Q: The target is an acyl-CoA thioesterase from Bacteroidota: MKSASDIFRHKSKIEIRFADIDAFNHVNNARYLTYFEQARIEYFNEIIGWNYDWSKQGIILARAEIDFIVPVNLNDEVYVHTRCSRLGKKSFDLEYKMTRKDANSEITVCSGKTVMVAFDYEMQKSIEIPDDWKKIIRSHEGMQD

The starting design is a 63-residue minibinder: SSYRMRVIIDLPYDDDDVVIRVRVHVRDDDGDDEREVVRRVPRSDIRNVDDEARRAILLLLRV

In silico complex, binder last:
């Protein structure tokens, strides 16, 4: 039986480092963007391919929204679930659900959304999302045309 | 509410500068509080946009 969380089809394990922890044994709030970046890199490399050349074309961040719900500690077992929730012409939305594993359950400790823009690094300009990216994302997410 | 703090970061990309606008909405026993910082960075100085967003959060939360 599938749960409501099955709408996220990608899961990344996050390695929390001692350097991420503030004096109160909580992950520094600024580090969460780094965890989301790590998860989205894994997301794209797994669906497009680890040999894809990101040096010429990639994505840039245009907007981020982060809801901090439960503080995270060094010894927490933490994952980021990632999905594409909107696919536009030059931009797309990624949604993130960060969970902590507790015994037989996972609780949501942080949620986020980023607006990503397709970008050509040599031209320094936004571009339309490449058709091969859109096709792969739609297939992975089960999106309708 | 399901959150104790919400951070919203806008990095509108146009012109030669990247404008970083960070808003933080905090919920605590004293009620709601919202703060904002705006930082302008030349596009030629940007190596990693996510790093610039992270720096903006640090500036807002440390100052």
């Amino acid at each position: 039986m599938k749960s409501a969380s099955d709408i996220f089809r990608h899961k990344s394990k996050i390695e929390i480092r001692f350097a991420d922890i503030d004096a109160f044994n909580h992950v520094n709030n600024a580090r969460y963007l780094t965890y989301f970046e790590q998860a989205r890199i894994e997301y794209f490399n797994e669906i497009i391919g680890w040999n894809y050349d990101w040096s010429k074309q990639g994505i840039i961040l245009a907007r981020a929204e982060i809801d901090f719900i439960v503080p995270v500690n060094l010894n927490d077992e933490v994952y980021v679930h990632t999905r594409c929730s909107r696919l536009g012409k030059k931009s797309f939305d990624l949604e993130y659900k960060m969970t902590r594993k507790d015994a037989n359950s996972e609780i949501t400790v942080c949620s986020g959304k980023t607006v990503m823009v397709a970008f050509d690094y040599e031209m320094q300009k936004s571009i339309e999302i490449p058709d091969d990216w859109k096709k792969i994302i739609r297939s992975h997410e089960g999106m309708q045309d | 509410s399901s959150y104790r703090m919400r951070v919203i970061i806008d990095l509108p990309y146009d012109d030669d500068d990247v404008v970083i606008r960070v808003r933080v909405h905090v919920r605590d026993d004293d009620g709601d509080d919202e703060r904002e910082v705006v930082r302008r960075v030349p596009r030629s100085d940007i190596r990693n946009v996510d790093d610039e967003a992270r720096r903006a959060i640090l500036l807002l939360l440390r100052v």

A: All structures and binding effects here are computed, not measured.

Q: What does D50V/R54V do to the binder?

A: It is predicted to stabilize the complex and becomes the running best. In the binder's helix, D50 forms a salt bridge with target R40 but lies near the like-charged E37, while R54 lies near target R31. After a shift in pose, V50 rests on target A30 and V54 on N29. Relief of charge repulsion plausibly outweighs the lost salt bridge, though neither mutation is tested alone.

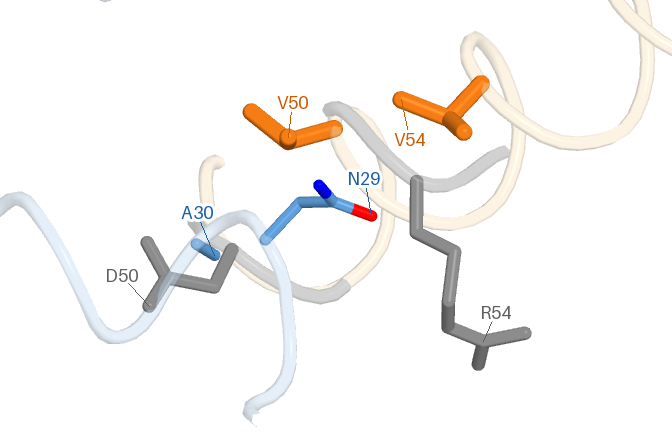
D50V/R54V near target N29 and A30, with the old binder laid onto the new pose, old side chains gray, new ones orange and target residues blue. These views use one predicted model apiece and draw its polar contacts as dashes; the description keeps to bonds found in a majority of the models.

Q: And V7I, in the binder's first strand?

A: This is also predicted to stabilize the complex, so it is kept. Like valine, isoleucine makes a backbone hydrogen bond with target I66 and lies against F68. The contacts are unchanged, but the extra carbon may fill the space beside the aromatic ring better.

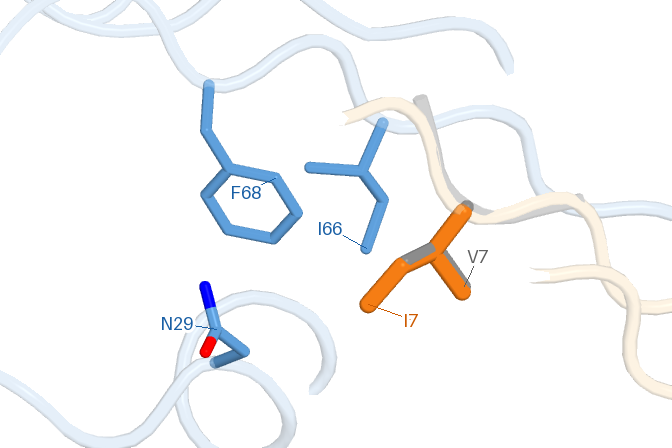
V7I with target N29, I66 and F68.

Q: What comes of R6E/I7N/Y13M/I46F?

A: The set is predicted to destabilize the complex greatly and is dropped. No reliable binding arrangement emerges, so only the old contacts offer clues. Binder R6 forms salt bridges with target E65 and D67, which a glutamate would probably repel. I7N puts a polar group by target F68, and Y13M removes the ring lying on I60 and F119. Binder I46 only grazes target L33. The blame cannot be divided among them.

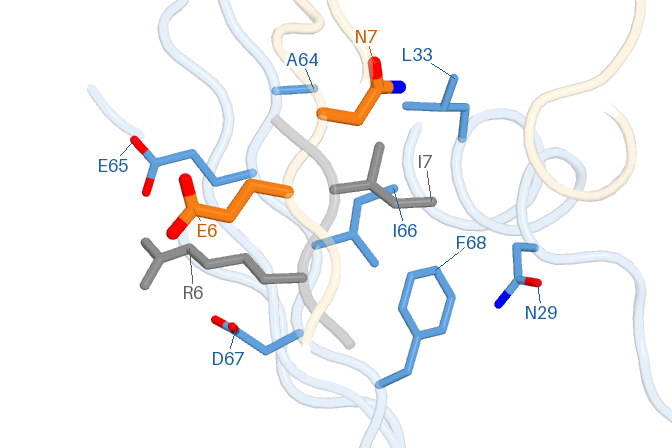
I7N and R6E, laid onto the earlier design's pose, with target N29, L33, A64 and E65 through F68.

Q: How about R6E/I7V/I9Q/L11R?

A: Again the mutations are predicted to destabilize the complex severely, leaving its geometry uncertain, and the running best stands. Besides repeating the charge reversal and undoing V7I, they put polar side chains where binder I9 meets target L33 and binder L11 meets L61, A62 and R63. Losing this nonpolar face probably hurts, but no mutation is isolated.

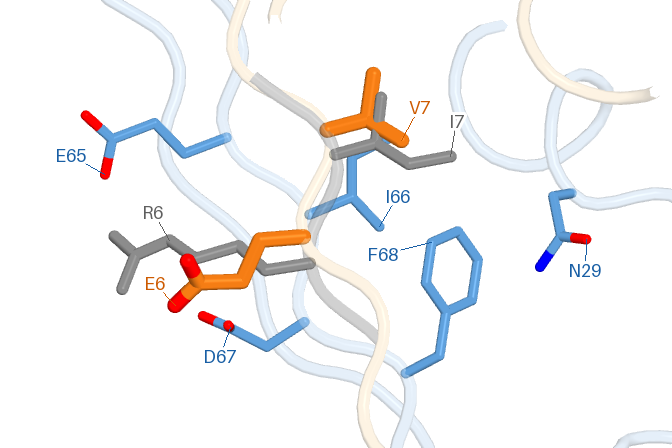
I7V and R6E, laid onto the earlier design's pose, with target N29 and E65 through F68.

Q: What happens with M5E/I9V/D14L/V49I?

A: Together they are predicted to stabilize the complex, giving a new running best. Binder E5 keeps methionine's backbone bond and side-chain contact with target F68 and adds a hydrogen bond to N29. V9 holds the backbone bond to target A64 but no longer reaches L33. L14 has no lasting contact, and I49 just brushes target L61. The pose moves, restoring a backbone bond from binder R4 to target F68 that disappears in the first step. Any of these changes could contribute.

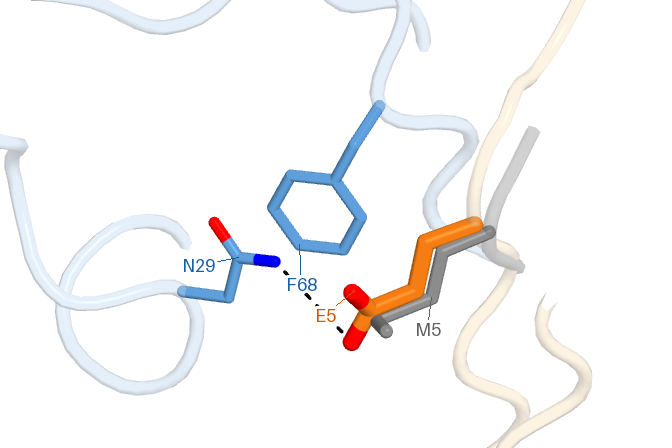
M5E with target N29 and F68.

Q: What is the effect of P12V?

A: P12V is predicted to stabilize the complex and is carried forward. Neither residue touches the target consistently, so the effect is presumably indirect: valine suits a strand, whereas proline constrains the backbone and lacks an amide hydrogen. Next door, binder Y13 gains contact with target L61, and binder R43 picks up a hydrogen bond to Q124.

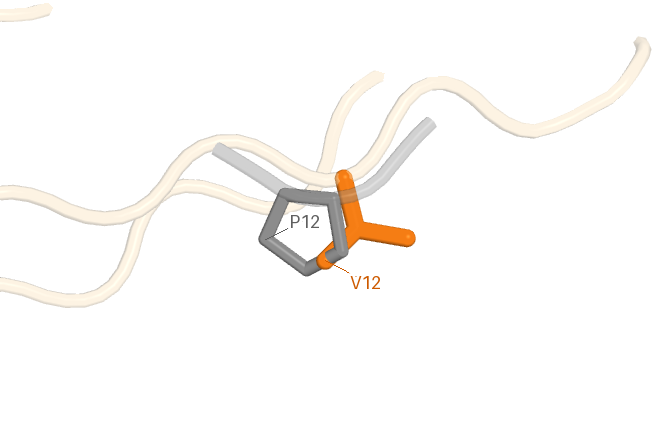
P12V, with no target residue near enough to draw.

Q: And D45S?

A: Predicted stability stays about the same, and the mutation is not kept. This binder loop position has no persistent target contact with either side chain.

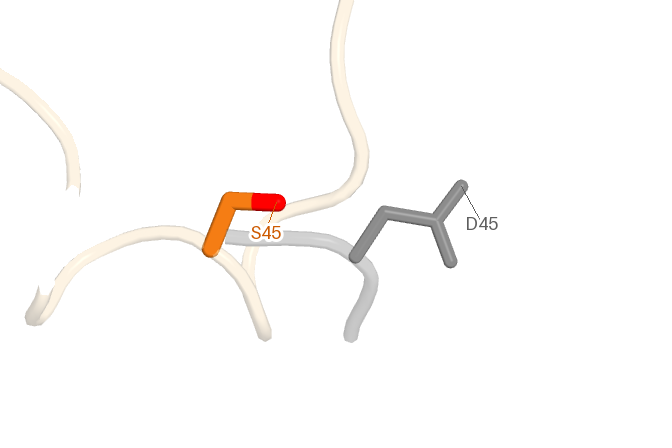
D45S, with the old binder laid onto the new pose and no target residue near enough to draw.

Q: What does E5S/I7S do?

A: The pair is predicted to destabilize the complex and is set aside. Both serines retain the backbone bonds and still touch target F68, but the hydrogen bond from binder E5 to target N29 is gone. That loss, or thinner cover of the ring, may be responsible.

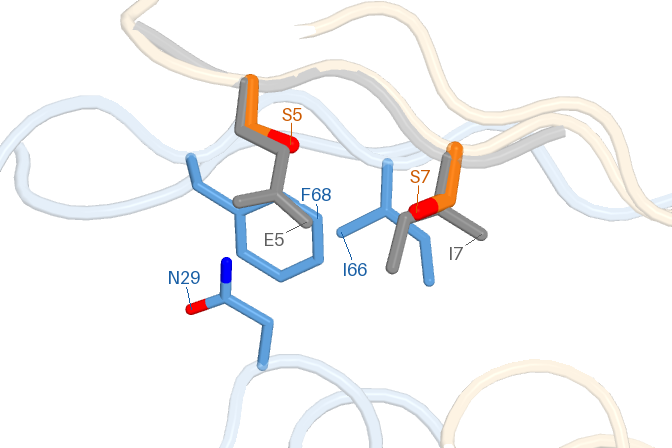
I7S and E5S with target N29, I66 and F68.

Q: How does S1T/D10N/Y13D/I57Q fare?

A: It is predicted to destabilize the complex markedly and is discarded. Binder N10 has only a hydrogen bond to target R63 where D10 has a salt bridge. D13 hardly reaches target I60, giving up tyrosine's contact with I60 and L61 and its bond to the L61 backbone. Q57 bonds to the backbone of target N29 but leaves L33, while position 1 stays clear of the target. The losses may well add up.

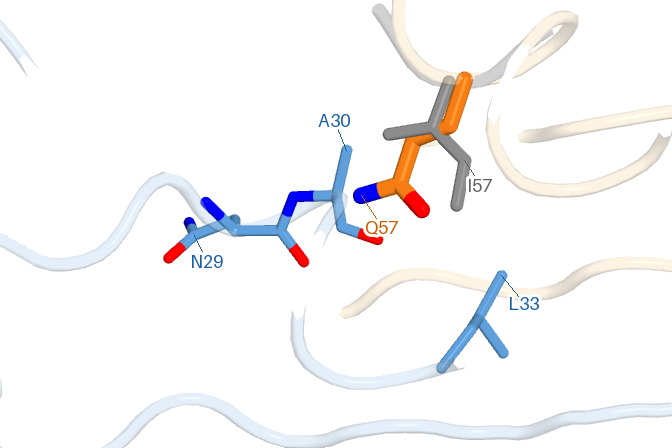
I57Q with target N29, A30 and L33.

Q: What about E5M/I8W/L11D/V50N?

A: These too are predicted to destabilize the complex strongly, so none is kept. Binder D11 loses leucine's hold on target L61 and A62, including the backbone bond. In the shifted pose, M5 bonds to the backbone of target I66 instead of F68, and W8 lies on R63 where I8 lies on E65. N50 adds hydrogen bonds to target L33, E37 and R40, which apparently cannot make up for the disturbed strand pairing.

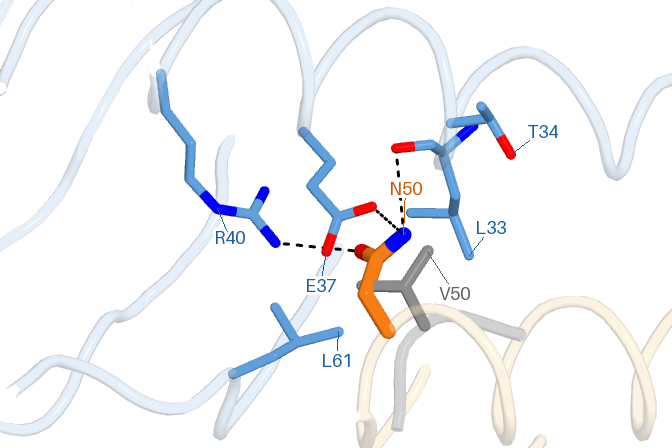
V50N with target L33, T34, E37, R40 and L61.

Q: What does L61R in the binder's helix do?

A: It leaves predicted stability essentially unchanged and is not adopted. Leucine only skims target N28, N29 and A30, while arginine settles against N29. The position seems peripheral enough to take either.

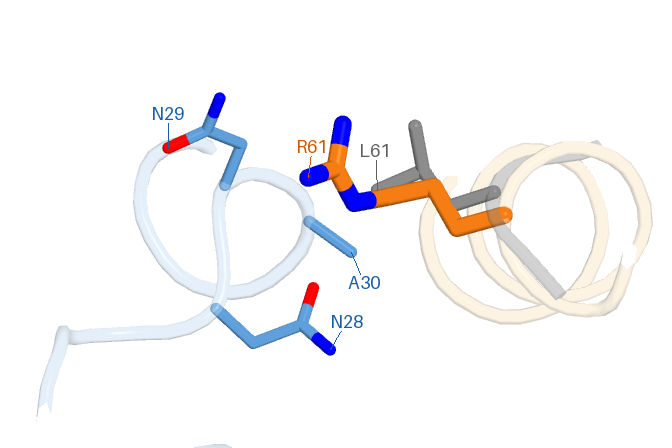
Binder L61R with target N28, N29 and A30.

Q: And A53N?

A: This one is predicted to destabilize the complex, so alanine stays. Binder A53 lightly touches target L33, whereas asparagine makes no lasting contact, and binder V50 also comes away from L33. A larger, polar side chain may fit poorly beside this nonpolar patch, and asparagine is less suited to a helix.

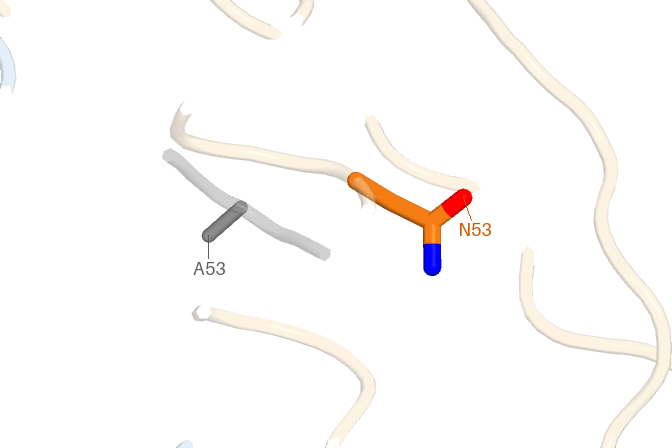
A53N, with the old binder laid onto the new pose and no target residue near enough to draw.

Q: What follows from L58E?

A: The complex is predicted to be about as stable as before, and the running best remains. Glutamate keeps leucine's contact with target A30 and adds a salt bridge to R31. That pair may gain little over leaving both charges in water.

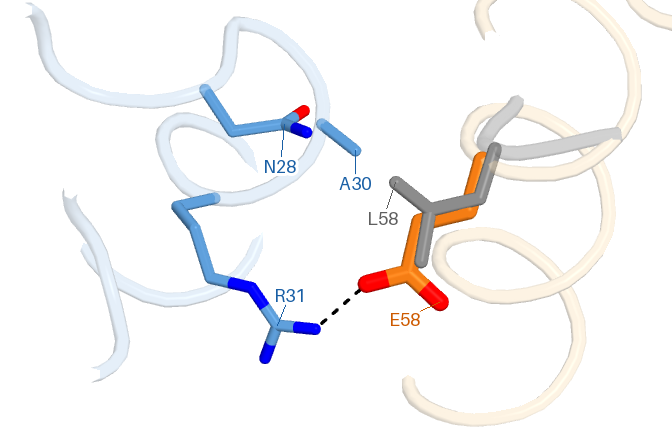
L58E with target N28, A30 and R31.

Q: How about L11I?

A: No real change in stability is predicted, so leucine is retained. Isoleucine sits against the same target residues, L61 and A62, and preserves the backbone bond to A62. Either branched nonpolar shape appears to fit.

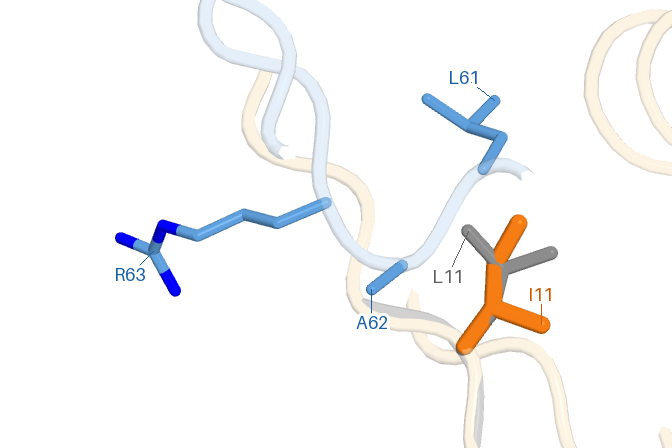
L11I with target L61, A62 and R63.

Q: What happens with I57R?

A: Arginine is predicted to destabilize the complex and is not taken forward. Binder I57 covers target A30 and L33, but R57 lies on N29 instead, and neighboring L58 loses A30. A new salt bridge from binder D51 to target R31 seemingly does not repay the lost nonpolar contact.

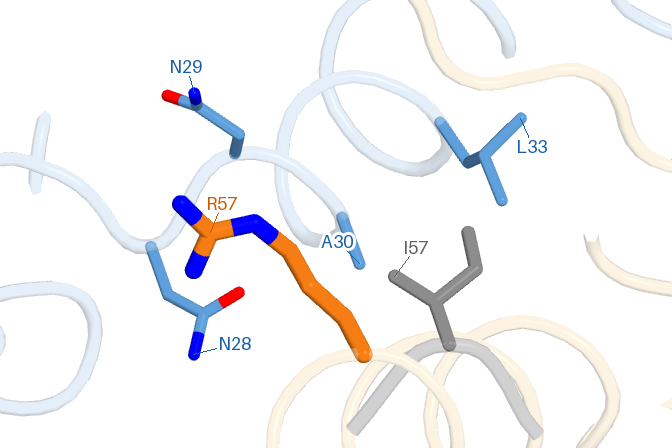
I57R with target N28, N29, A30 and L33.

Q: And L11I/L61R together?

A: The combination makes little difference to predicted stability and is left out. As in the single mutants, binder I11 preserves the contacts with target L61 and A62, and binder R61 rests on target N29.

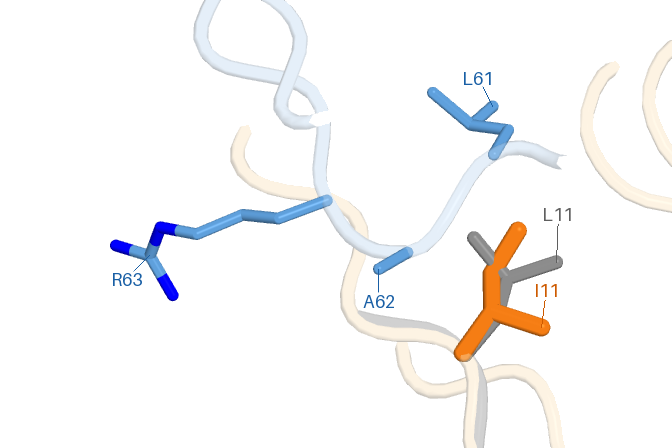
L11I with target L61, A62 and R63.

Q: What does I57V do?

A: Predicted stability is roughly level, and isoleucine stays. Valine keeps target A30 but falls short of L33. Since arginine loses both, a nonpolar side chain on A30 may matter more here than reaching L33.

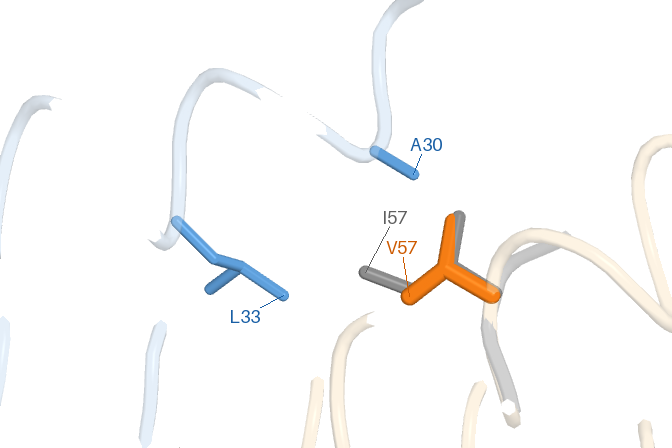
I57V with target A30 and L33.

Q: Which design is best overall?

A: The one carrying D50V/R54V, V7I, M5E/I9V/D14L/V49I and P12V. It is predicted to form a far more stable complex than the starting design, with a confidently modelled interface.

Its sequence is: SSYRERIIVDLVYLDDDVVIRVRVHVRDDDGDDEREVVRRVPRSDIRNIVDEAVRAILLLLRV

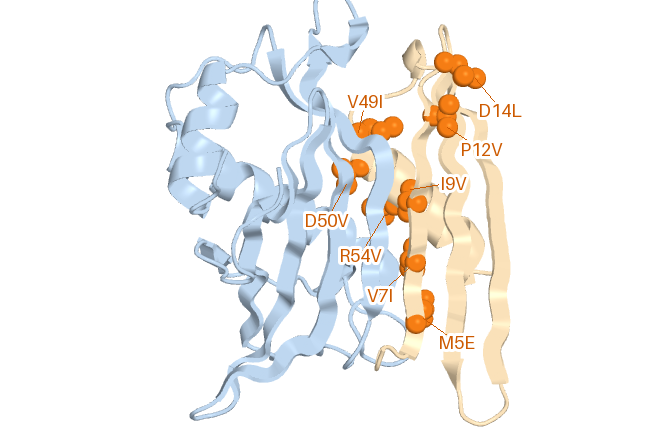
The final complex, with the target pale blue, the binder pale orange and side chains that differ from the start as orange spheres.

Q: What does this target want from a binder?

A: The predictions favor a binder strand that pairs, backbone to backbone, with target A62, A64, I66 and F68. Along it, they favor isoleucine at binder position 7 against target F68, leucine or isoleucine at 11 against target L61 and A62, and valine over proline at 12. The best design also has binder E5 bonded to target N29, R6 paired with D67, D10 paired with R63, and Y13 on I60 and L61, though these are tested only in combinations.

In the binder's helix, the predictions favor compact nonpolar side chains facing target A30 and L33: valines at 50 and 54, alanine at 53, and isoleucine or valine at 57. Binder positions 45, 58 and 61 tolerate the substitutions tried.

They argue against asparagine at 53 and arginine at 57. Less directly, they warn against like charges facing target R31, E37 or D67, and polar replacements at binder positions 7, 9, 11 and 13. An added hydrogen bond or salt bridge does not by itself ensure better predicted binding.